The target was a cytosolic protein from an Acholeplasmataceae bacterium.

Target sequence: MMRFSDYFRNDFETSDNHYLPELRTRYYRCRNEAAMEQVLNVAKAENAKIRDVNDVHNEIFFETPKYSCIATVISPTLTETAVDFKVTTNKLLPMGAGRKIIMRLYEMLNQKLPFKGVGLYK

Starting antibody Fv, numbered sequentially along each chain: VH: EVHLVESGGALVKPGGSLKLSCAASGFTVSDYVMSWVRQTPDKRLEWVATISSGDGGTYYPDSVKGQFTISRDNAKNTLYLQMSSLKSEDTAMYYCSINDHGIGNYWGQGTSVTVSS VL: DVLMTQTPLSLPVSLGDQASISCKSSQSLVDDDGNVILEWYLQKPGQSPKLLVYKVSTRESGVPDRFSGSGSGTDFTLKISRVEAEDLGTYYCFQNKNGRPAFGGGTKLEIK

Modelled complex:
């Protein structure tokens, strides 16, 4: 699955049809507000600075010294919520590290929210 | 269709400078990781530079670090290799290449650089 | 720091023969996630290199199934089950462990 280019990227994002299964959008059985709250708790667990919380577009921008992240929280139904991440690493981390960062962020969310599935809306 | 065309290869004297170009079509260069690879007269292949997608972090082997600079011009959809302080061991055919899960693997035809007195 | 040693340097064959090309690395190419970037390229005479196999054993689109890659750790093999004239040229292995890509020295597949 990983190709040469993946080891030289400093940005990674999730999507429903991502070619790397670990980077496919994750869905949770919760309301939008619950997922927004848990994304903020994940950012705090990462010792990140919250730079912006956009309630109109349901985006949370947070940063650590090593990376920045935009989390997007979209709810196709009232009780089904998708969380997407876009991570950009800086030179303090090796190239390709964004993949493992996203995997860690999702692992924390899975512990905090009722997981439903991945890549549900192709 | 994806197509890469290198240009700018020349005969140069030791210590000289040269800027190679790689004109791309069929994809947007800023969206992809791209590389320069050279082939020396003994047919060995050597990676010499990579530029990442997006904000364009650059990577080089120690053998050319500080000597070569990879860059791109997004408006012209063109990748560059700036070479300075050229030495005889830099004599090679220079290829640009892409190796990506989506569009696949492509190399240009190469451009020839000869460093000789 | 990873050295790639390709053998043989030259492999004379008759058309229809099986061919086997070896690539050995000085350290394991398996990363912490179990991923291996080991690729095989063919450069036909007068052409630029083309990818045949990636991730040890996955054929690139359009590559005939007579090509097969195998191996693990430090030892990797490309096999051609029935050599055709279009297969002649120089084969290179390629690795990218730790973001430091390197090619093997090449194996020239040529007619006896």
């Amino acid at each position: 699955m990983m190709r040469f280019s993946d080891y030289f990227r400093n940005d990674f994002e999730t999507s429903d049809n991502h070619y790397l299964p670990e980077l496919r959008t994750r869905y949770y059985r919760c309301r939008n507000e619950a997922a927004m709250e848990q994304v903020l708790n994940v950012a705090k667990a990462e010792n990140a600075k919250i730079r912006d919380v956009n309630d109109v577009h349901n985006e949370i921008f947070f940063e650590t010294p090593k990376y920045s992240c935009i989390a997007t929280v979209i709810s196709p139904t009232l009780t089904e919520t998708a969380v997407d991440f876009k991570v950009t690493t800086n030179k303090l981390l090796p190239m390709g590290a964004g993949r493992k960062i996203i995997m860690r962020l999702y692992e924390m969310l899975n512990q905090k929210l009722p997981f439903k599935g991945v890549g549900l809306y192709k | 269709e994806v197509h890469l065309v290198e240009s700018g290869g020349a005969l140069v004297k030791p210590g000289g400078s040269l800027k190679l170009s790689c004109a791309a079509s069929g994809f947007t260069v800023s969206d992809y990781v791209m590389s320069w690879v050279r082939q020396t007269p003994d047919k060995r292949l050597e990676w010499v530079a990579t530029i990442s997608s997006g904000d364009g972090g650059t990577y080089y082997p120690d053998s050319v670090k500080g000597q070569f600079t990879i860059s791109r011009d997004n408006a012209k959809n063109t990748l560059y290799l700036q070479m300075s302080s050229l030495k005889s061991e830099d004599t090679a055919m220079y290829y640009c290449s892409i190796n990506d899960h989506g569009i696949g693997n492509y190399w240009g035809q190469g451009t020839s650089v000869t460093v000789s007195s | 720091d990873v050295l790639m040693t390709q053998t043989p340097l030259s492999l004379p064959v008759s058309l229809g023969d099986q061919a086997s090309i070896s690539c050995k690395s000085s350290q394991s190419l398996v990363d912490d996630d179990g991923n291996v970037i080991l690729e095989w390229y063919l450069q036909k005479p007068g052409q630029s290199p083309k990818l045949l196999v990636y991730k040890v054993s996955t054929r690139e689109s359009g590559v005939p199934d007579r090509f097969s890659g195998s191996g693990s750790g430090t030892d990797f093999t490309l096999k051609i089950s029935r050599v055709e004239a279009e297969d002649l040229g120089t084969y290179y292995c390629f690795q990218n462990k730790n973001g430091r890509p390197a090619f093997g020295g090449g194996t020239k597949l040529e007619i006896k």

Every structure and binding effect described here was predicted by computation, not measured.

## Mutant 1: heavy 53

The first substitution was S to L at heavy position 53, in CDR-H2, where serine grazed target R9 and D11. The sequence containing it was predicted to bind more loosely, so the starting design remained the baseline. No reliable pose emerged, but a bulky hydrocarbon plausibly suited this polar patch poorly.

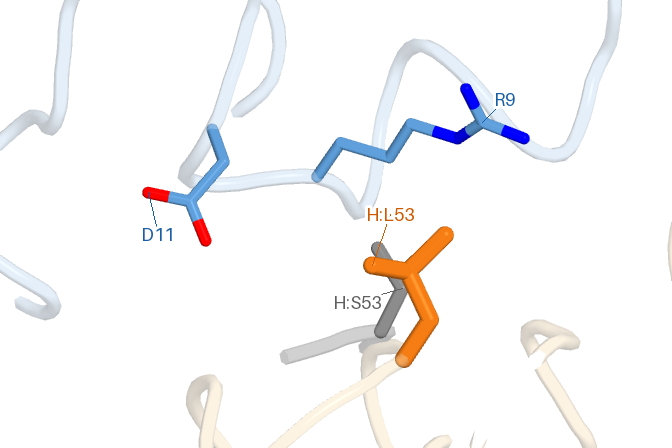
S to L at heavy 53 near target R9 and D11, with the old side chain gray, the new orange and target residues blue. The close-ups each come from a single predicted structure, whose polar contacts are dashed; a bond that most other predictions lack is treated as absent in the text.

## Mutant 2: light 33

D to Y at light position 33 replaced a CDR-L1 aspartate salt-bridged to target R99 and K100. The mutant was computed to be worse than the baseline and was dropped. Tyrosine merely rested against K100, suggesting that neutral packing could not replace charge pairing.

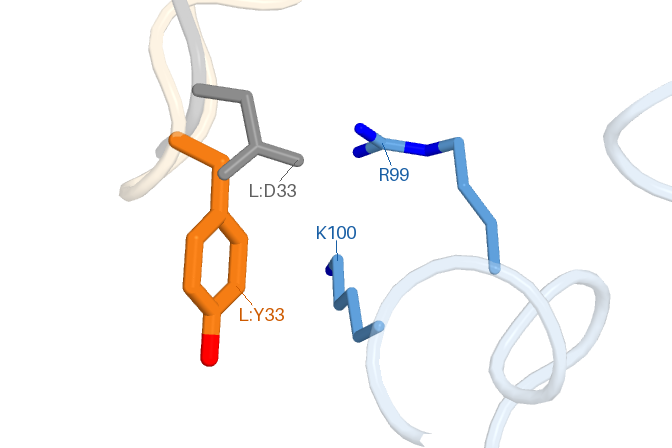
D to Y at light 33, with target R99 and K100.

## Mutant 3: heavy 59 and CDR-L1/L3

Y to L at heavy position 59 accompanied E to F at light 39, G to M at light 99 and P to I at light 101. On the target, the tyrosine had packed against F8 and M95, and the proline against F4 and F8; glutamate had brushed F4, and glycine F8.

Our model suggested that the set greatly hindered recognition, and it was discarded. The pose was uncertain, leaving crowding around the target's phenylalanines only a guess.

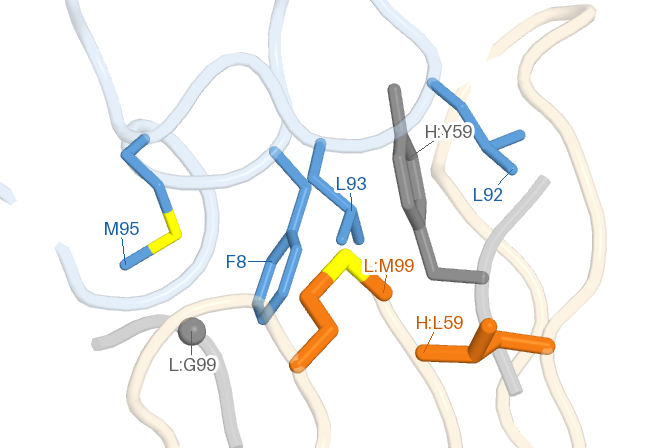
G to M at light 99 and Y to L at heavy 59, with target F8, L92, L93 and M95.

## Mutant 4: heavy 53, light 54 and 94

This mutant combined S to E at heavy position 53, Y to F at light 54 and F to N at light 94. Serine had grazed target R9 and D11, the framework tyrosine lacked a steady partner, and phenylalanine had packed against target F4.

Binding was predicted to be much looser, so the baseline stood. Without a dependable pose, losing an aromatic partner for F4 and placing an acid near D11 were both possible causes.

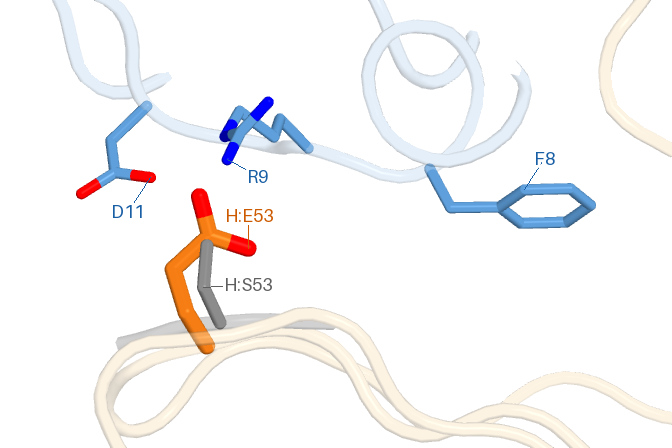
S to E at heavy 53, laid onto the earlier design's pose, with target F8, R9 and D11.

## Mutant 5: light 32, 55 and 96

The light chain received D to E at position 32, K to G at 55 and N to L at 96. Aspartate had made no lasting contact, lysine had skimmed target M1, and asparagine had leaned on target F4.

The mutant was computed to be better and became the baseline. Light E32 formed a salt bridge with target K100, light G55 stayed marginal, and light L96 packed against target F4, Y7 and F8. A longer acid and a nonpolar partner for aromatic rings could each have helped.

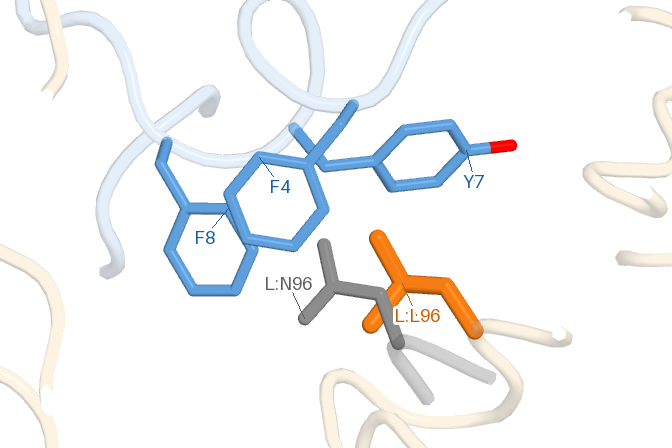
N to L at light 96, with target F4, Y7 and F8.

## Mutant 6: heavy 35 and 99, light 31

S to W at heavy position 35 joined N to A at heavy 99 and D to Y at light 31. Serine had brushed target F4. Asparagine had packed against F4 and hydrogen-bonded to target R3 and, through its backbone, S5. Aspartate had hydrogen-bonded to target Y7.

Our model suggested severely hindered recognition, and none was kept. No trustworthy pose resulted; tryptophan's bulk or lost hydrogen bonds may have been responsible.

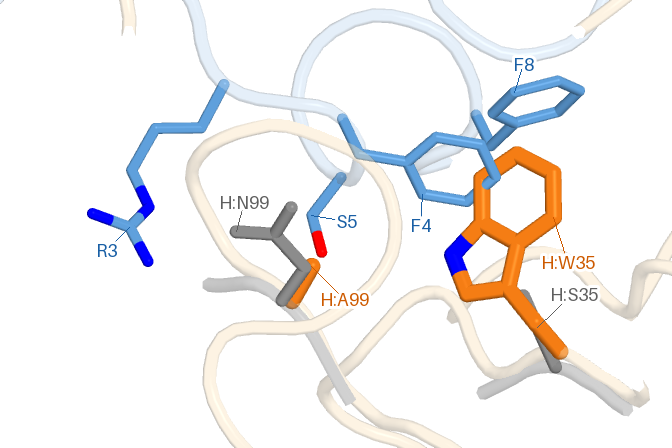
N to A at heavy 99 and S to W at heavy 35, laid onto the earlier design's pose, with target R3, F4, S5 and F8.

## Mutant 7: heavy 53

S to T at heavy position 53 changed a serine that, in this baseline, hydrogen-bonded to target N10 and D11. The sequence containing it was predicted to bind more tightly and became the baseline.

Threonine kept those bonds and added one to the N10 backbone, while heavy D100 and light I37 gained contacts with target F4. Unlike leucine or glutamate, threonine offered a small side chain with a hydroxyl, which its branching perhaps held in place.

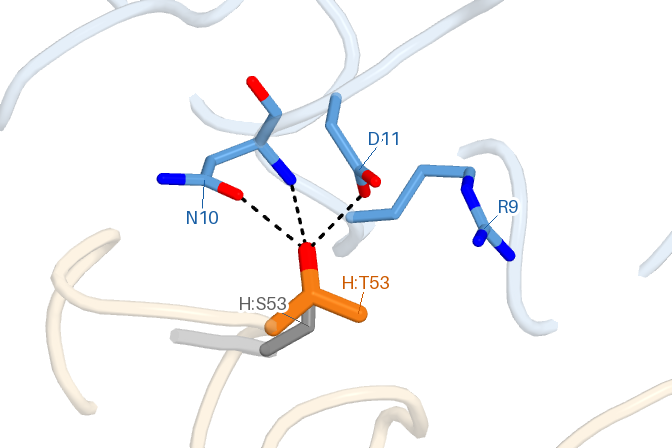
S to T at heavy 53, with target R9, N10 and D11.

## Mutant 8: heavy 55, 102 and 105, light 58

The heavy substitutions were D to S at position 55, G to E at 102 and N to V at 105, alongside T to V at light 58. Aspartate had grazed target N10 and K91, glycine target F4, and threonine target M1; asparagine had no steady contact.

The mutant was computed to outperform the baseline and replaced it. Light V58 packed against M1, a plausible hydrophobic gain, while the new heavy residues made little or no contact. CDR-H3 bonding also shifted: heavy N99 gained hydrogen bonds to target R3 and S5, and heavy D100 traded its R3 salt bridge and backbone bonds for a hydrogen bond to S5. No single substitution could be credited.

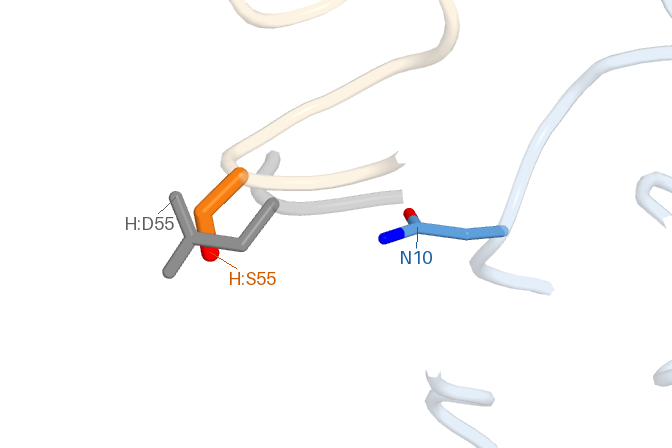
D to S at heavy 55, with target N10.

## Mutant 9: heavy 57, light 55 and 96

G to S at heavy position 57 came with G to K at light 55 and L to A at light 96. The glycines had skimmed target M95 and M1, respectively, and leucine had contacted target F4, Y7 and F8.

Our model suggested strongly hindered recognition, so the baseline stayed. Serine gained contacts with target N10 and M95, and lysine packed on M1, but alanine reached only F4 and heavy T53 lost a hydrogen bond to N10. Reduced aromatic packing probably contributed.

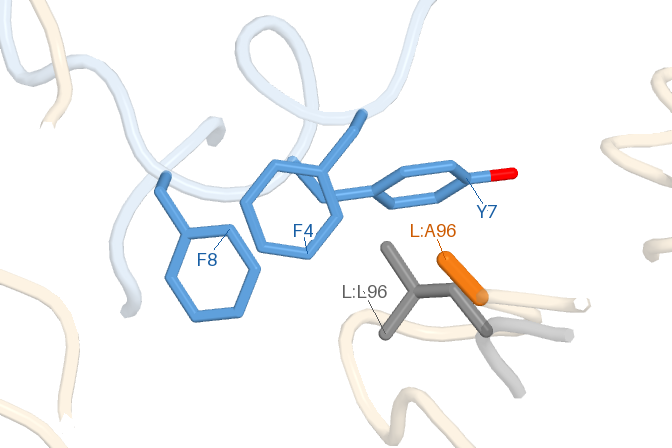
L to A at light 96, with target F4, Y7 and F8.

## Mutant 10: heavy 59 and 101, light 35 and 101

The heavy chain took Y to S at position 59 and H to N at 101; the light took N to L at 35 and P to A at 101. In that order, the old residues had packed against target F8 and M95, R3 and Y19, M2, and F4.

The sequence was predicted to bind far more loosely and was set aside. Heavy N101 kept its partners, but heavy S59 lost M95, both light positions retained only glancing contacts, and heavy S52 lost its bonds to the target backbone. The cost was probably shared.

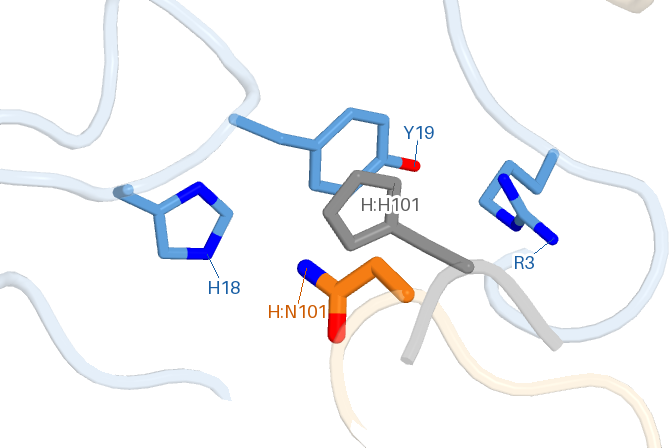
H to N at heavy 101, with target R3, H18 and Y19.

## Mutant 11: heavy 52

S to D at heavy position 52 replaced a serine that hydrogen-bonded to the backbone of target F8 and N10 and packed against M95. The mutant was computed to be worse, leaving the baseline unchanged.

Aspartate only packed against N10, and neighboring heavy T53 lost bonds to that residue. The site apparently needed a small hydrogen-bond donor, which a carboxylate could not supply.

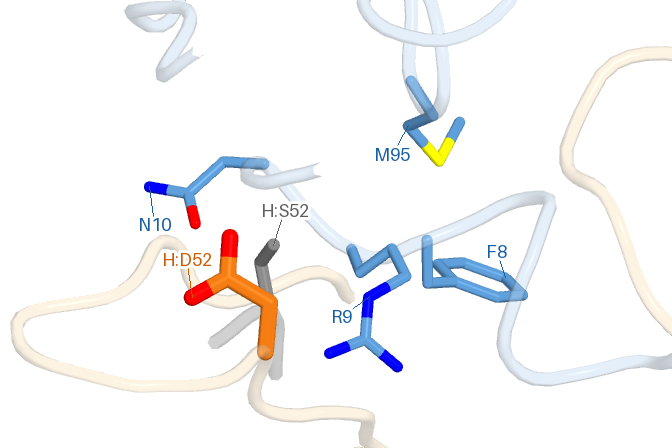
S to D at heavy 52, with target F8, R9, N10 and M95.

## Mutant 12: heavy 31 and 52, light 31 and 54

D to E at position 31 of both chains accompanied S to R at heavy 52 and Y to F at light 54. Heavy D31 had grazed target R9, and light D31 had hydrogen-bonded to target Y7. Serine had bonded to the target's F8 and N10 backbone, and tyrosine now packed against target M1 and R3.

Our model suggested greatly impaired recognition, and the set was dropped. Heavy E31 lost contact, light F54 kept its partners, and light E31 added a salt bridge to target K100. Arginine bonded instead to the backbone of target K91 and L92, while heavy T53 lost contacts with R9 and N10. As with aspartate, disruption around heavy 52 seemed likely to matter.

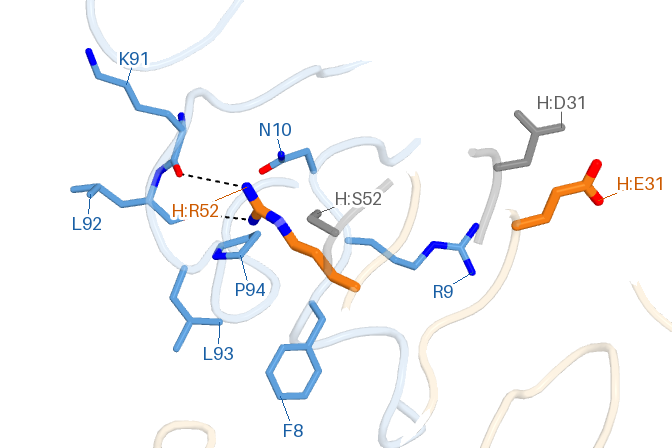
S to R at heavy 52 and D to E at heavy 31, with target F8 to N10 and K91 to P94.

## Mutant 13: heavy 58

T to K at heavy position 58 altered a residue at the fringe of target M95. Binding was predicted to be about equally tight, so the baseline was retained. Lysine likewise only skimmed M95, suggesting a peripheral position.

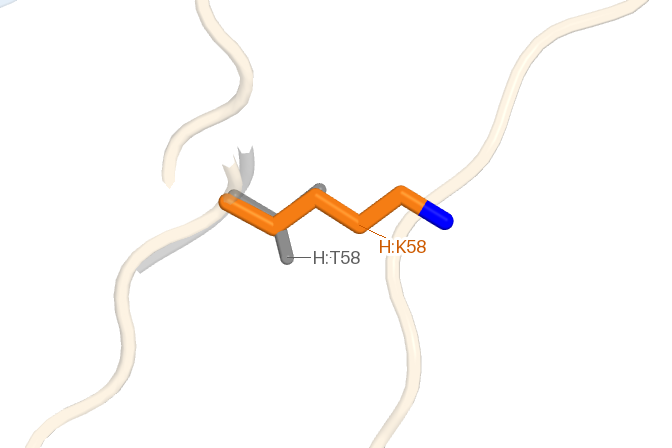
T to K at heavy 58, with no target residue close enough to draw.

## Mutant 14: heavy 99, light 32, 55 and 58

N to D at heavy position 99 joined three light reversions: E to D at 32, G to K at 55 and V to T at 58. Asparagine had engaged target R3, F4 and S5, glutamate had paired with target K100, and glycine had brushed target M1, against which valine packed.

The mutant was computed to be worse and was not kept. Heavy D99 formed a salt bridge with R3 while light E39 lost its own, perhaps through competition. Light K55 packed against M1, but light T58 only grazed it and light D32 lost K100. These losses may have outweighed the gains.

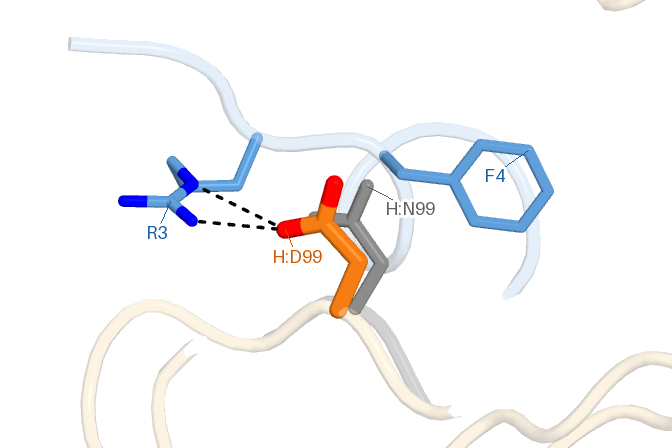
N to D at heavy 99, with target R3 and F4.

## What the predictions favored

Mutant 8, which also carried the substitutions of mutants 5 and 7, was the best design, with a confidently modelled interface and predicted binding far better than the start's.

Final sequence: VH: EVHLVESGGALVKPGGSLKLSCAASGFTVSDYVMSWVRQTPDKRLEWVATISTGSGGTYYPDSVKGQFTISRDNAKNTLYLQMSSLKSEDTAMYYCSINDHEIGVYWGQGTSVTVSS VL: DVLMTQTPLSLPVSLGDQASISCKSSQSLVDEDGNVILEWYLQKPGQSPKLLVYGVSVRESGVPDRFSGSGSGTDFTLKISRVEAEDLGTYYCFQLKNGRPAFGGGTKLEIK

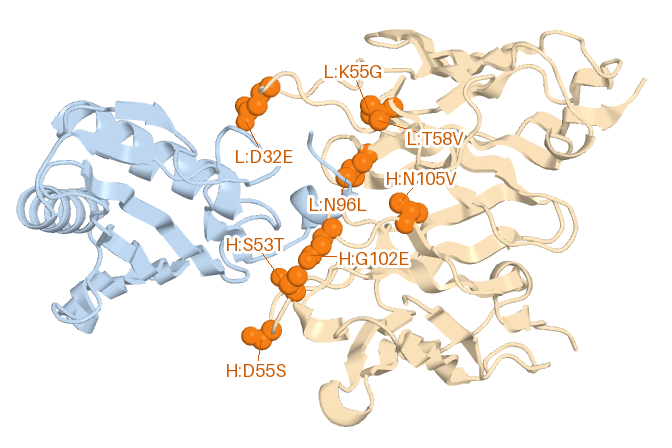
The final complex, with the target pale blue, the binder pale orange and side chains differing from the start as orange spheres.

The predictions favored nonpolar and aromatic packing around target F4, Y7 and F8, supplied by light F94, L96 and P101 and heavy Y59, with light Y54 and V58 covering target M1. The target's F8 to D11 stretch suited small hydroxyl residues, serine at heavy 52 and threonine at heavy 53. Target R99 and K100 suited acids, aspartate at light 33 and probably glutamate at light 32. Heavy N99 and D100 and light D31 and E39 supplied polar partners for target R3, S5, Y7 and R9.

The predictions argued against bulky or charged residues at heavy 52 and 53 and against losing the charge at light 33. Less certainly, since those substitutions came in groups, they also disfavored shrinking the side chains around the target's aromatic rings.